# A minibinder against a Xanthomonas PAS domain

The target is a PAS domain S-box protein from Xanthomonas.

Target sequence: MRLSHLLGRVFSFWGRGLQHKVAAVDRVMAVIEFDLDGRILDANSNFLALMGYRLDEVVGQHHRMFVTAADRDSESYRHFWEGLRRGDFNAGRFCRLDRRGHEVWINASY

Starting binder: DEAKDDLYILVVIQINDDDYFQITFPLLKPDSPEDSIEAFLRRLKRIKDEISEEVIEALIEVFPHRLRKYYPDDDEVYDALMKLLEEL

All structures and effects on binding described here come from prediction, not from laboratory measurement.

## The binder's helices and nearby positions

The first candidate has tyrosine in place of Leu10, leucine in place of Asp74 and tyrosine in place of Leu81, and it ranks far worse than the starting design, which remains the reference. Binder Leu10 pairs its backbone with target Ile32 and lies against Ile32 and Phe34. On the third helix, Asp74 touches target Trp14, and Leu81 meets both Phe11 and Trp14. The mutant has no reliable pose. The tyrosines may crowd sites suited to leucine, but no single mutation can be blamed.

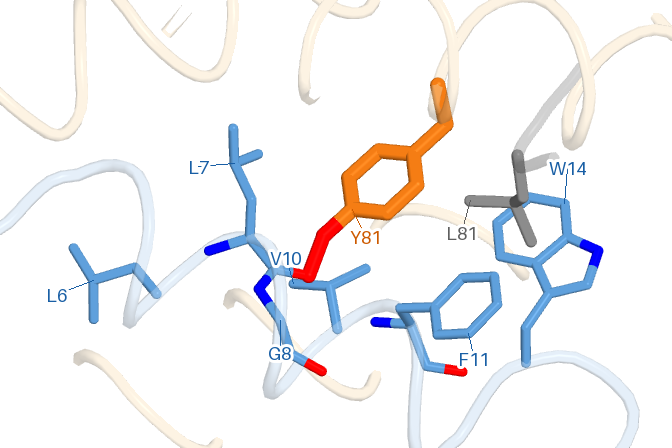
Tyrosine in place of Leu81 near target Phe11 and Trp14, with the old side chain gray, the new one orange and target residues blue. Here and below, any dashes link polar atoms that lie close in one sampled model; some don't hold up in repeat predictions, and the text doesn't count them.

Isoleucine in place of Pro26, in the binder's second strand, is predicted to weaken binding. The proline has no consistent contact with the target, yet the mutant cannot be placed with confidence. Its ring may help shape the binder's backbone.

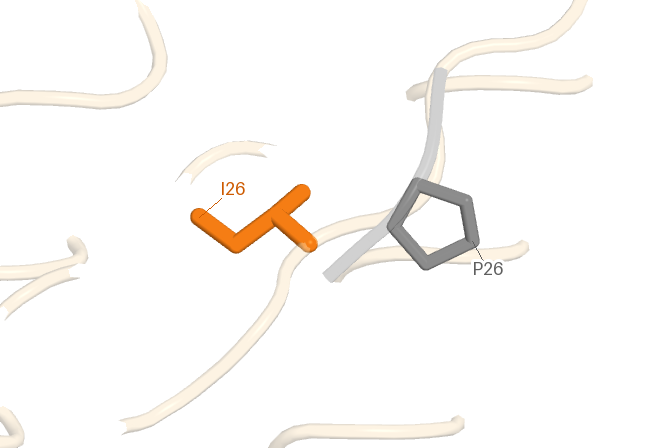
Isoleucine in place of Pro26, overlaid on the reference pose, with no target residue close enough to draw.

With isoleucine in place of Lys69, predicted binding is much weaker. This lysine on the binder's second helix forms salt bridges with target Glu33 and Asp42, and without it no dependable pose emerges. A hydrocarbon side chain cannot balance carboxylates, so this acidic patch probably needs a positive partner.

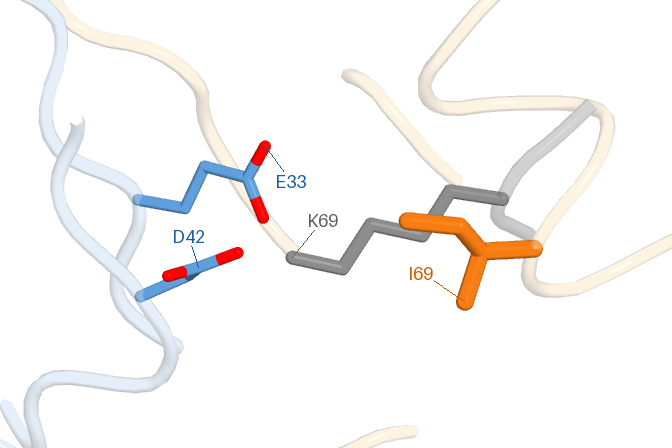
Isoleucine in place of Lys69, overlaid on the reference pose beside target Glu33 and Asp42.

Tryptophan in place of Ile51, in a binder loop, ranks worse. The isoleucine makes no lasting contact with the target, and the mutant's placement is uncertain, so the contacts do not explain the decline.

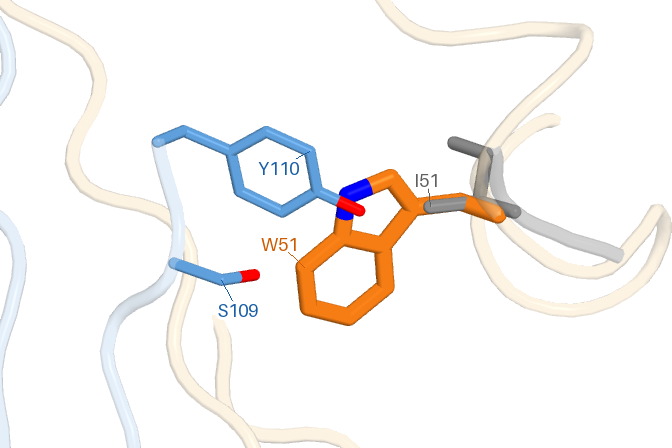
Tryptophan in place of Ile51, overlaid on the reference pose near target Ser109 and Tyr110.

Alanine in place of Leu67 is predicted to be harmful. From the binder's second helix, the leucine rests against target Trp14, whereas the alanine candidate has no convincing pose. A methyl group is probably too short to cover the indole ring or to support the surrounding packing.

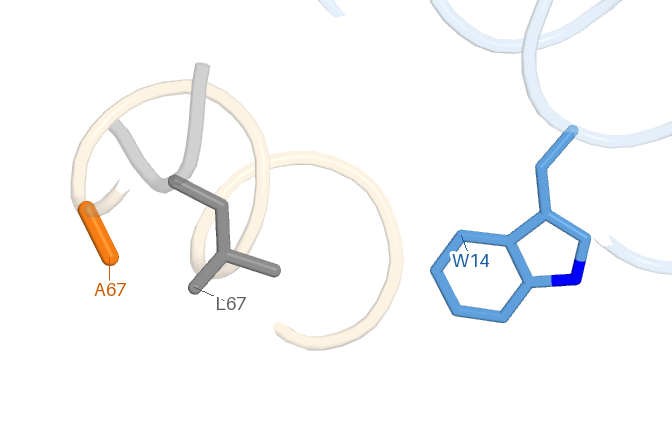
Alanine in place of Leu67, with target Trp14.

The modelled interface deteriorates with lysine in place of Leu84, on the binder's third helix. The leucine only grazes target Leu7, and the lysine finds no regular partner. The pose shifts: binder Ile60 reaches target Leu7, while binder Tyr8, Ile9 and Leu41 lose their packing against target Phe34, Glu33 and Leu6, respectively. A charge at this hydrophobic edge may disturb how the whole binder sits.

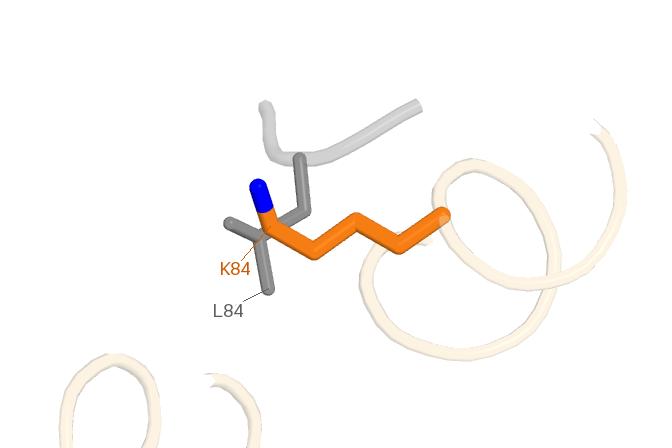
Lysine in place of Leu84, with the old binder overlaid on the new pose and no target residue close enough to draw.

Phenylalanine in place of Arg46, on the binder's first helix, is predicted to weaken binding. The ring keeps the arginine's contact with target Phe89 and adds Tyr110, but binder Tyr8 no longer packs against target Phe34. The added aromatic contact apparently does not make up for what is lost.

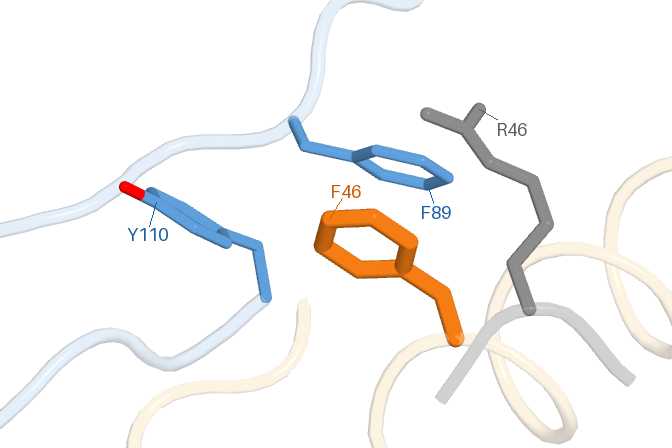
Phenylalanine in place of Arg46, with target Phe89 and Tyr110.

A candidate with threonine in place of Ile37, glutamate in place of Lys69 and arginine in place of Tyr70 ranks far worse. In the reference, binder Ile37 brushes target Leu7, Tyr70 hydrogen-bonds to target Glu33, and Lys69 bridges Glu33 and Asp42. No trustworthy pose remains. Reversing the charge at position 69 is a likely contributor, since isoleucine there is already damaging, and the neighbouring arginine does not rescue it.

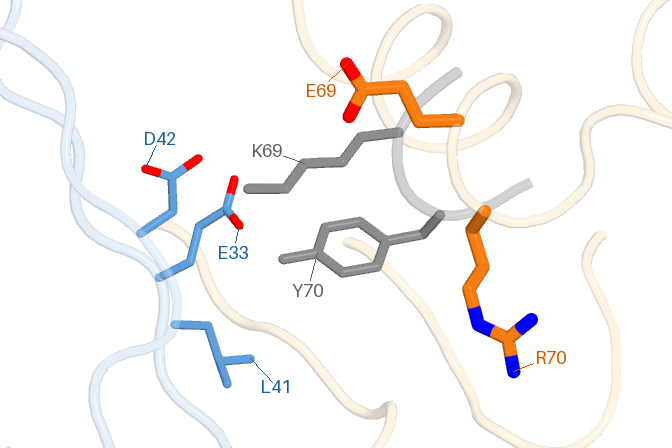
Glutamate in place of Lys69 and arginine in place of Tyr70, overlaid on the reference pose near target Glu33, Leu41 and Asp42.

## The strands and the neighbouring acidic patch

With valine in place of Leu7, glutamine in place of Phe21 and glutamate in place of Met82, predicted binding is much stronger. This candidate becomes the reference, and all three mutations carry forward. In the first strand, valine preserves the contact with target Leu41. In the second, glutamine exchanges packing against target Ser109 and Tyr110 for a hydrogen bond to Ser109. On the third helix, glutamate gives up the methionine's contact with target Phe11.

Elsewhere, binder Tyr8 gains target Phe89 as Arg46 loses it, binder Arg68 and Asp74 lose interactions with target Trp14, and binder Asp5 approaches the like charges of target Asp35 and Asp37. A polar amide may suit the serine better than a phenyl ring does, but these mixed changes do not show which mutation brings the gain.

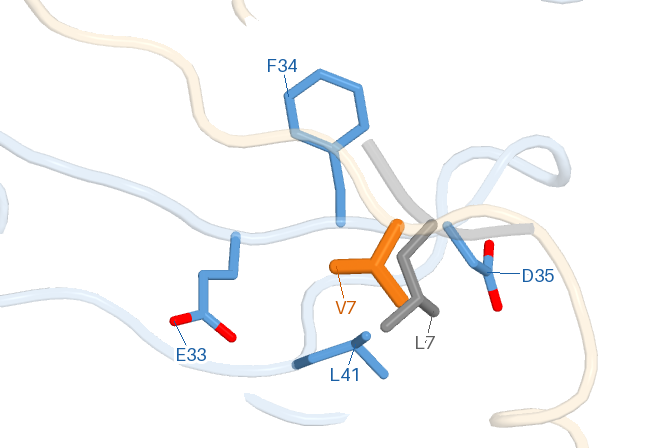
Valine in place of Leu7, with target Glu33, Phe34, Asp35 and Leu41.

Leucine in place of Tyr8, in the binder's first strand, is predicted to be very harmful. The tyrosine nestles among target Phe34, Leu36, Leu84 and Phe89 and hydrogen-bonds to the backbone of Leu84. Leucine keeps the backbone pairing with Phe34, still touches Leu36 and Leu84, and adds target Trp81, but it loses the packing against both phenylalanines and the bond to Leu84. The site appears to need both an aromatic ring and a polar tip.

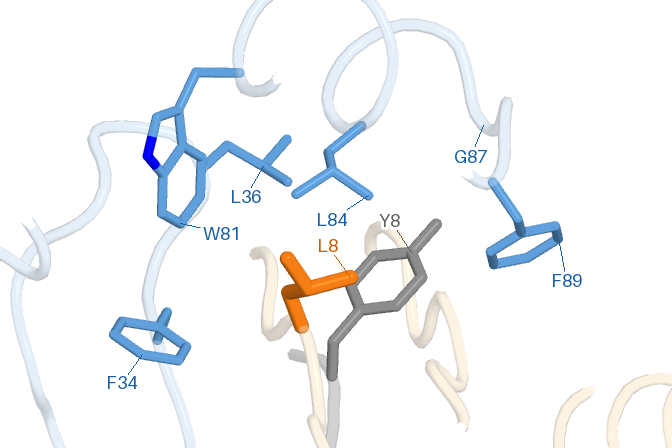
Leucine in place of Tyr8, among target Phe34, Leu36, Trp81, Leu84 and Phe89.

The modelled interface deteriorates sharply with glutamine in place of Arg66, on the binder's second helix. Arginine lies against target Val31 and Glu33 and forms salt bridges with Glu33 and Asp42. Glutamine merely touches Glu33, and binder Tyr8 also loses its packing against target Phe34. Polarity without charge seems insufficient for this patch.

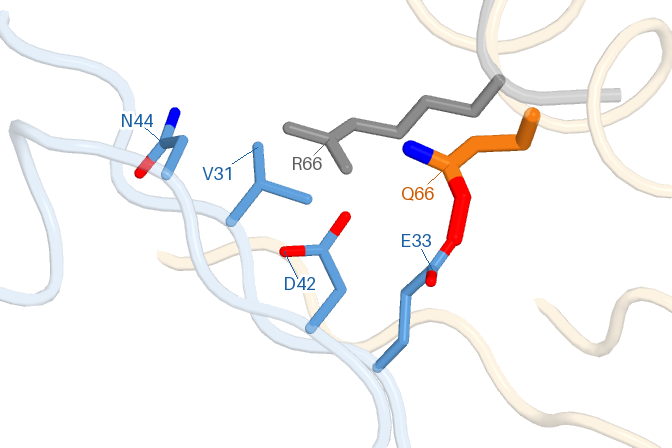
Glutamine in place of Arg66, with target Val31, Glu33 and Asp42.

Leucine in place of Val12, in the binder's first strand, is predicted to strengthen binding, and it is carried forward in the new reference. Both residues pair with the backbone of target Ala30, but where valine touches target Leu50, leucine reaches Ala30, Phe47 and Ile106. Binder Tyr20 gains a backbone hydrogen bond with target Trp105, although binder Glu57 loses a salt bridge with target Arg9. The longer side chain probably fills this hydrophobic recess more completely.

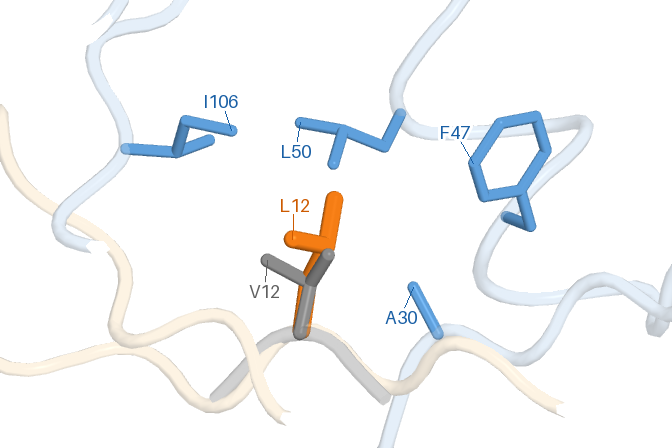
Leucine in place of Val12, with target Ala30, Phe47, Leu50 and Ile106.

Isoleucine in place of Asp6, in the loop before the binder's first strand, ranks far worse. Both side chains touch target Leu36, so the local contact does not account for the result. Farther away, binder Leu41 takes over from Lys45 against target Leu3, and binder Leu67 loses target Trp14. A hydrophobic neighbour alone is a poor guide to what a loop position needs.

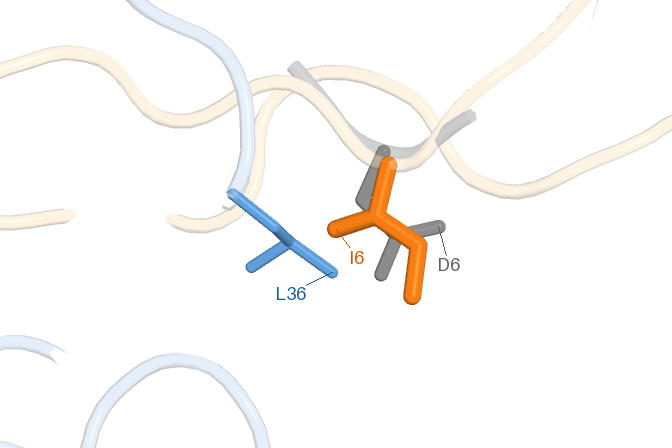
Isoleucine in place of Asp6, beside target Leu36.

With histidine in place of Phe25, in the binder's second strand, predicted binding is much weaker. The phenylalanine only skims target Phe89, and histidine makes no persistent contact. Binder Tyr8 and Thr24 lose Phe89, and binder Leu41 loses target Leu6, while binder Ile47, Ile56 and Ile60 pick up target Tyr110, Leu6 and Leu7, respectively. Such scattered changes suggest that a polar ring unsettles the binder's own packing.

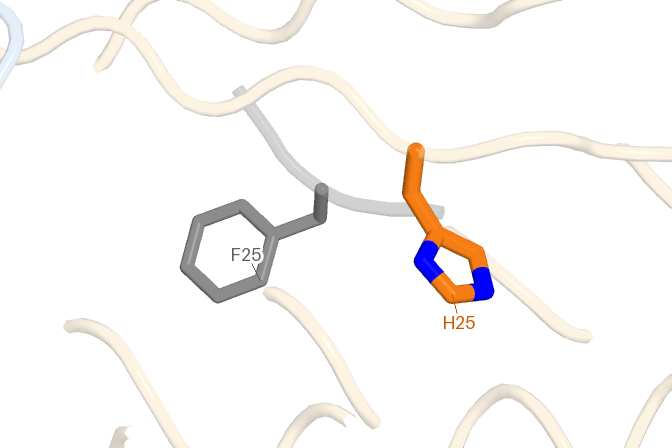
Histidine in place of Phe25, with no target residue close enough to draw.

## The second helix and the rim of the interface

Combining isoleucine in place of Asp6, aspartate in place of Val55 and leucine in place of Arg66 is predicted to weaken binding greatly. The isoleucine still touches target Leu36, and the aspartate trades packing against target Met29 for a salt bridge with target Arg27. Leucine hardly reaches target Glu33, whereas the arginine in this reference pairs with Asp26, Glu33 and Asp42. Positions 6 and 66 are each sensitive on their own, so the effect of the new salt bridge cannot be judged.

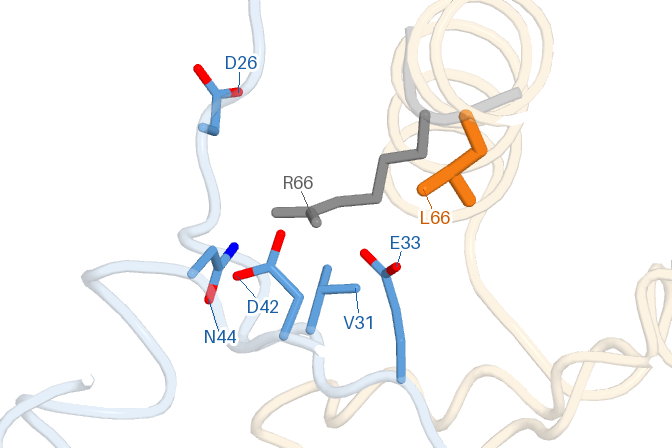
Leucine in place of Arg66, with target Asp26, Val31, Glu33 and Asp42.

The modelled interface deteriorates severely with serine in place of Glu50, glutamine in place of Glu61 and aspartate in place of Lys69. Binder Glu50, on the first helix, lightly touches target Ser109 and Tyr110, and Glu61, on the second, rests against target Phe13. The mutant has no credible pose. Aspartate would face the like charges of target Glu33 and Asp42, which fits the earlier results at position 69, though the other mutations may contribute.

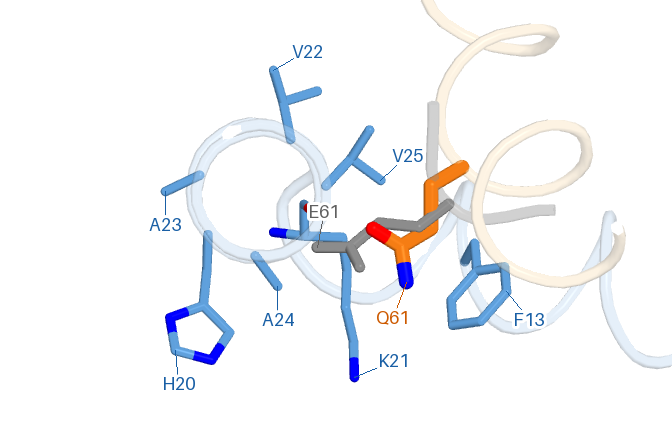
Glutamine in place of Glu61, with target Phe13, Lys21, Ala23, Ala24 and Val25.

A candidate with tyrosine in place of Asp19, phenylalanine in place of Leu44 and phenylalanine in place of Leu88 ranks far worse. In the second strand, tyrosine forfeits a salt bridge with target Arg93 and only brushes Trp105 and Asn107. Phe44, on the first helix, keeps target Leu6, while the terminal Phe88 keeps target Leu3 and Leu7 but loses Ser4. The binder gains contacts with target Tyr110, yet its Tyr20 loses a hydrogen bond to target Asn107. Lost charge pairing and added bulk are both plausible causes.

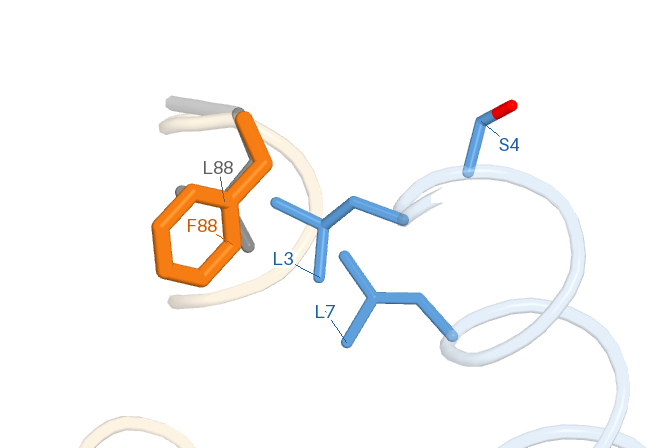
Phenylalanine in place of Leu88, with target Leu3, Ser4 and Leu7.

Leucine in place of Ile13, methionine in place of Phe25 and aspartate in place of Glu61 are together predicted to be harmless, ranking about level with the reference, which is retained. Leucine preserves the first strand's contact with target Met29, and aspartate keeps target Phe13 while adding Lys21 and Val25. Binder Glu57 also regains its salt bridge with target Arg9. Methionine, like histidine, has no stable target contact, which suggests that hydrophobic character matters more at position 25 than touching target Phe89.

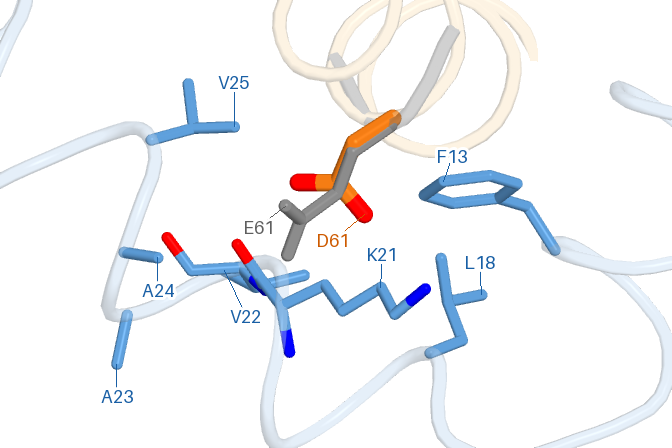
Aspartate in place of Glu61, with target Phe13, Lys21 and Val25.

## The interface as a whole

The best design has valine in place of Leu7, leucine in place of Val12, glutamine in place of Phe21 and glutamate in place of Met82. It ranks far better than the start, and its interface is predicted with confidence.

Final binder: DEAKDDVYILVLIQINDDDYQQITFPLLKPDSPEDSIEAFLRRLKRIKDEISEEVIEALIEVFPHRLRKYYPDDDEVYDALEKLLEEL

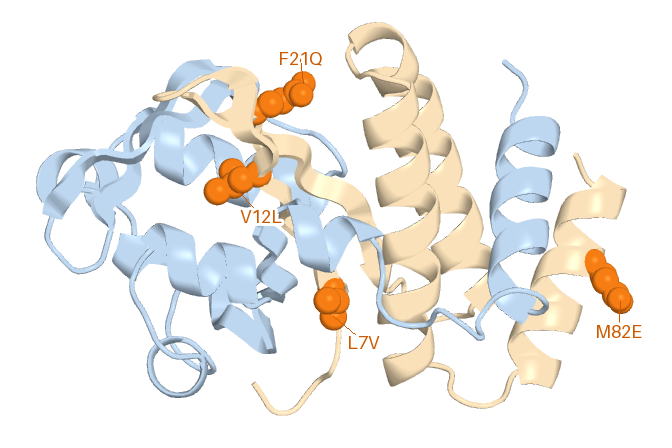
The final complex, with the target pale blue, the binder pale orange and the side chains that differ from the start shown as orange spheres.

The predictions favor a binder whose strands pair with the target's backbone at Ala30, Ile32 and Phe34 and at Trp105, Asn107 and Ser109. Along these strands, they favor tyrosine at binder position 8, against target Phe34, Leu84 and Phe89, and leucine at position 12, against target Phe47 and Ile106. Val7, Gln21 and Glu82 are supported only as a group.

They also favor positive side chains, Arg66 and Lys69, opposite target Glu33 and Asp42. Binder Leu67, Tyr78, Leu81 and Leu85 provide hydrophobic cover for the target's helical surface around Leu7, Phe11 and Trp14.

The changes to avoid, as modelled, are neutral or acidic side chains at positions 66 and 69, smaller ones at 8 and 67, and hydrophobic replacements such as isoleucine at 6 or phenylalanine at 46. Positions with little target contact also need care: the predictions favor keeping Pro26, Ile51, Leu84 and a hydrophobic residue at position 25 of the binder.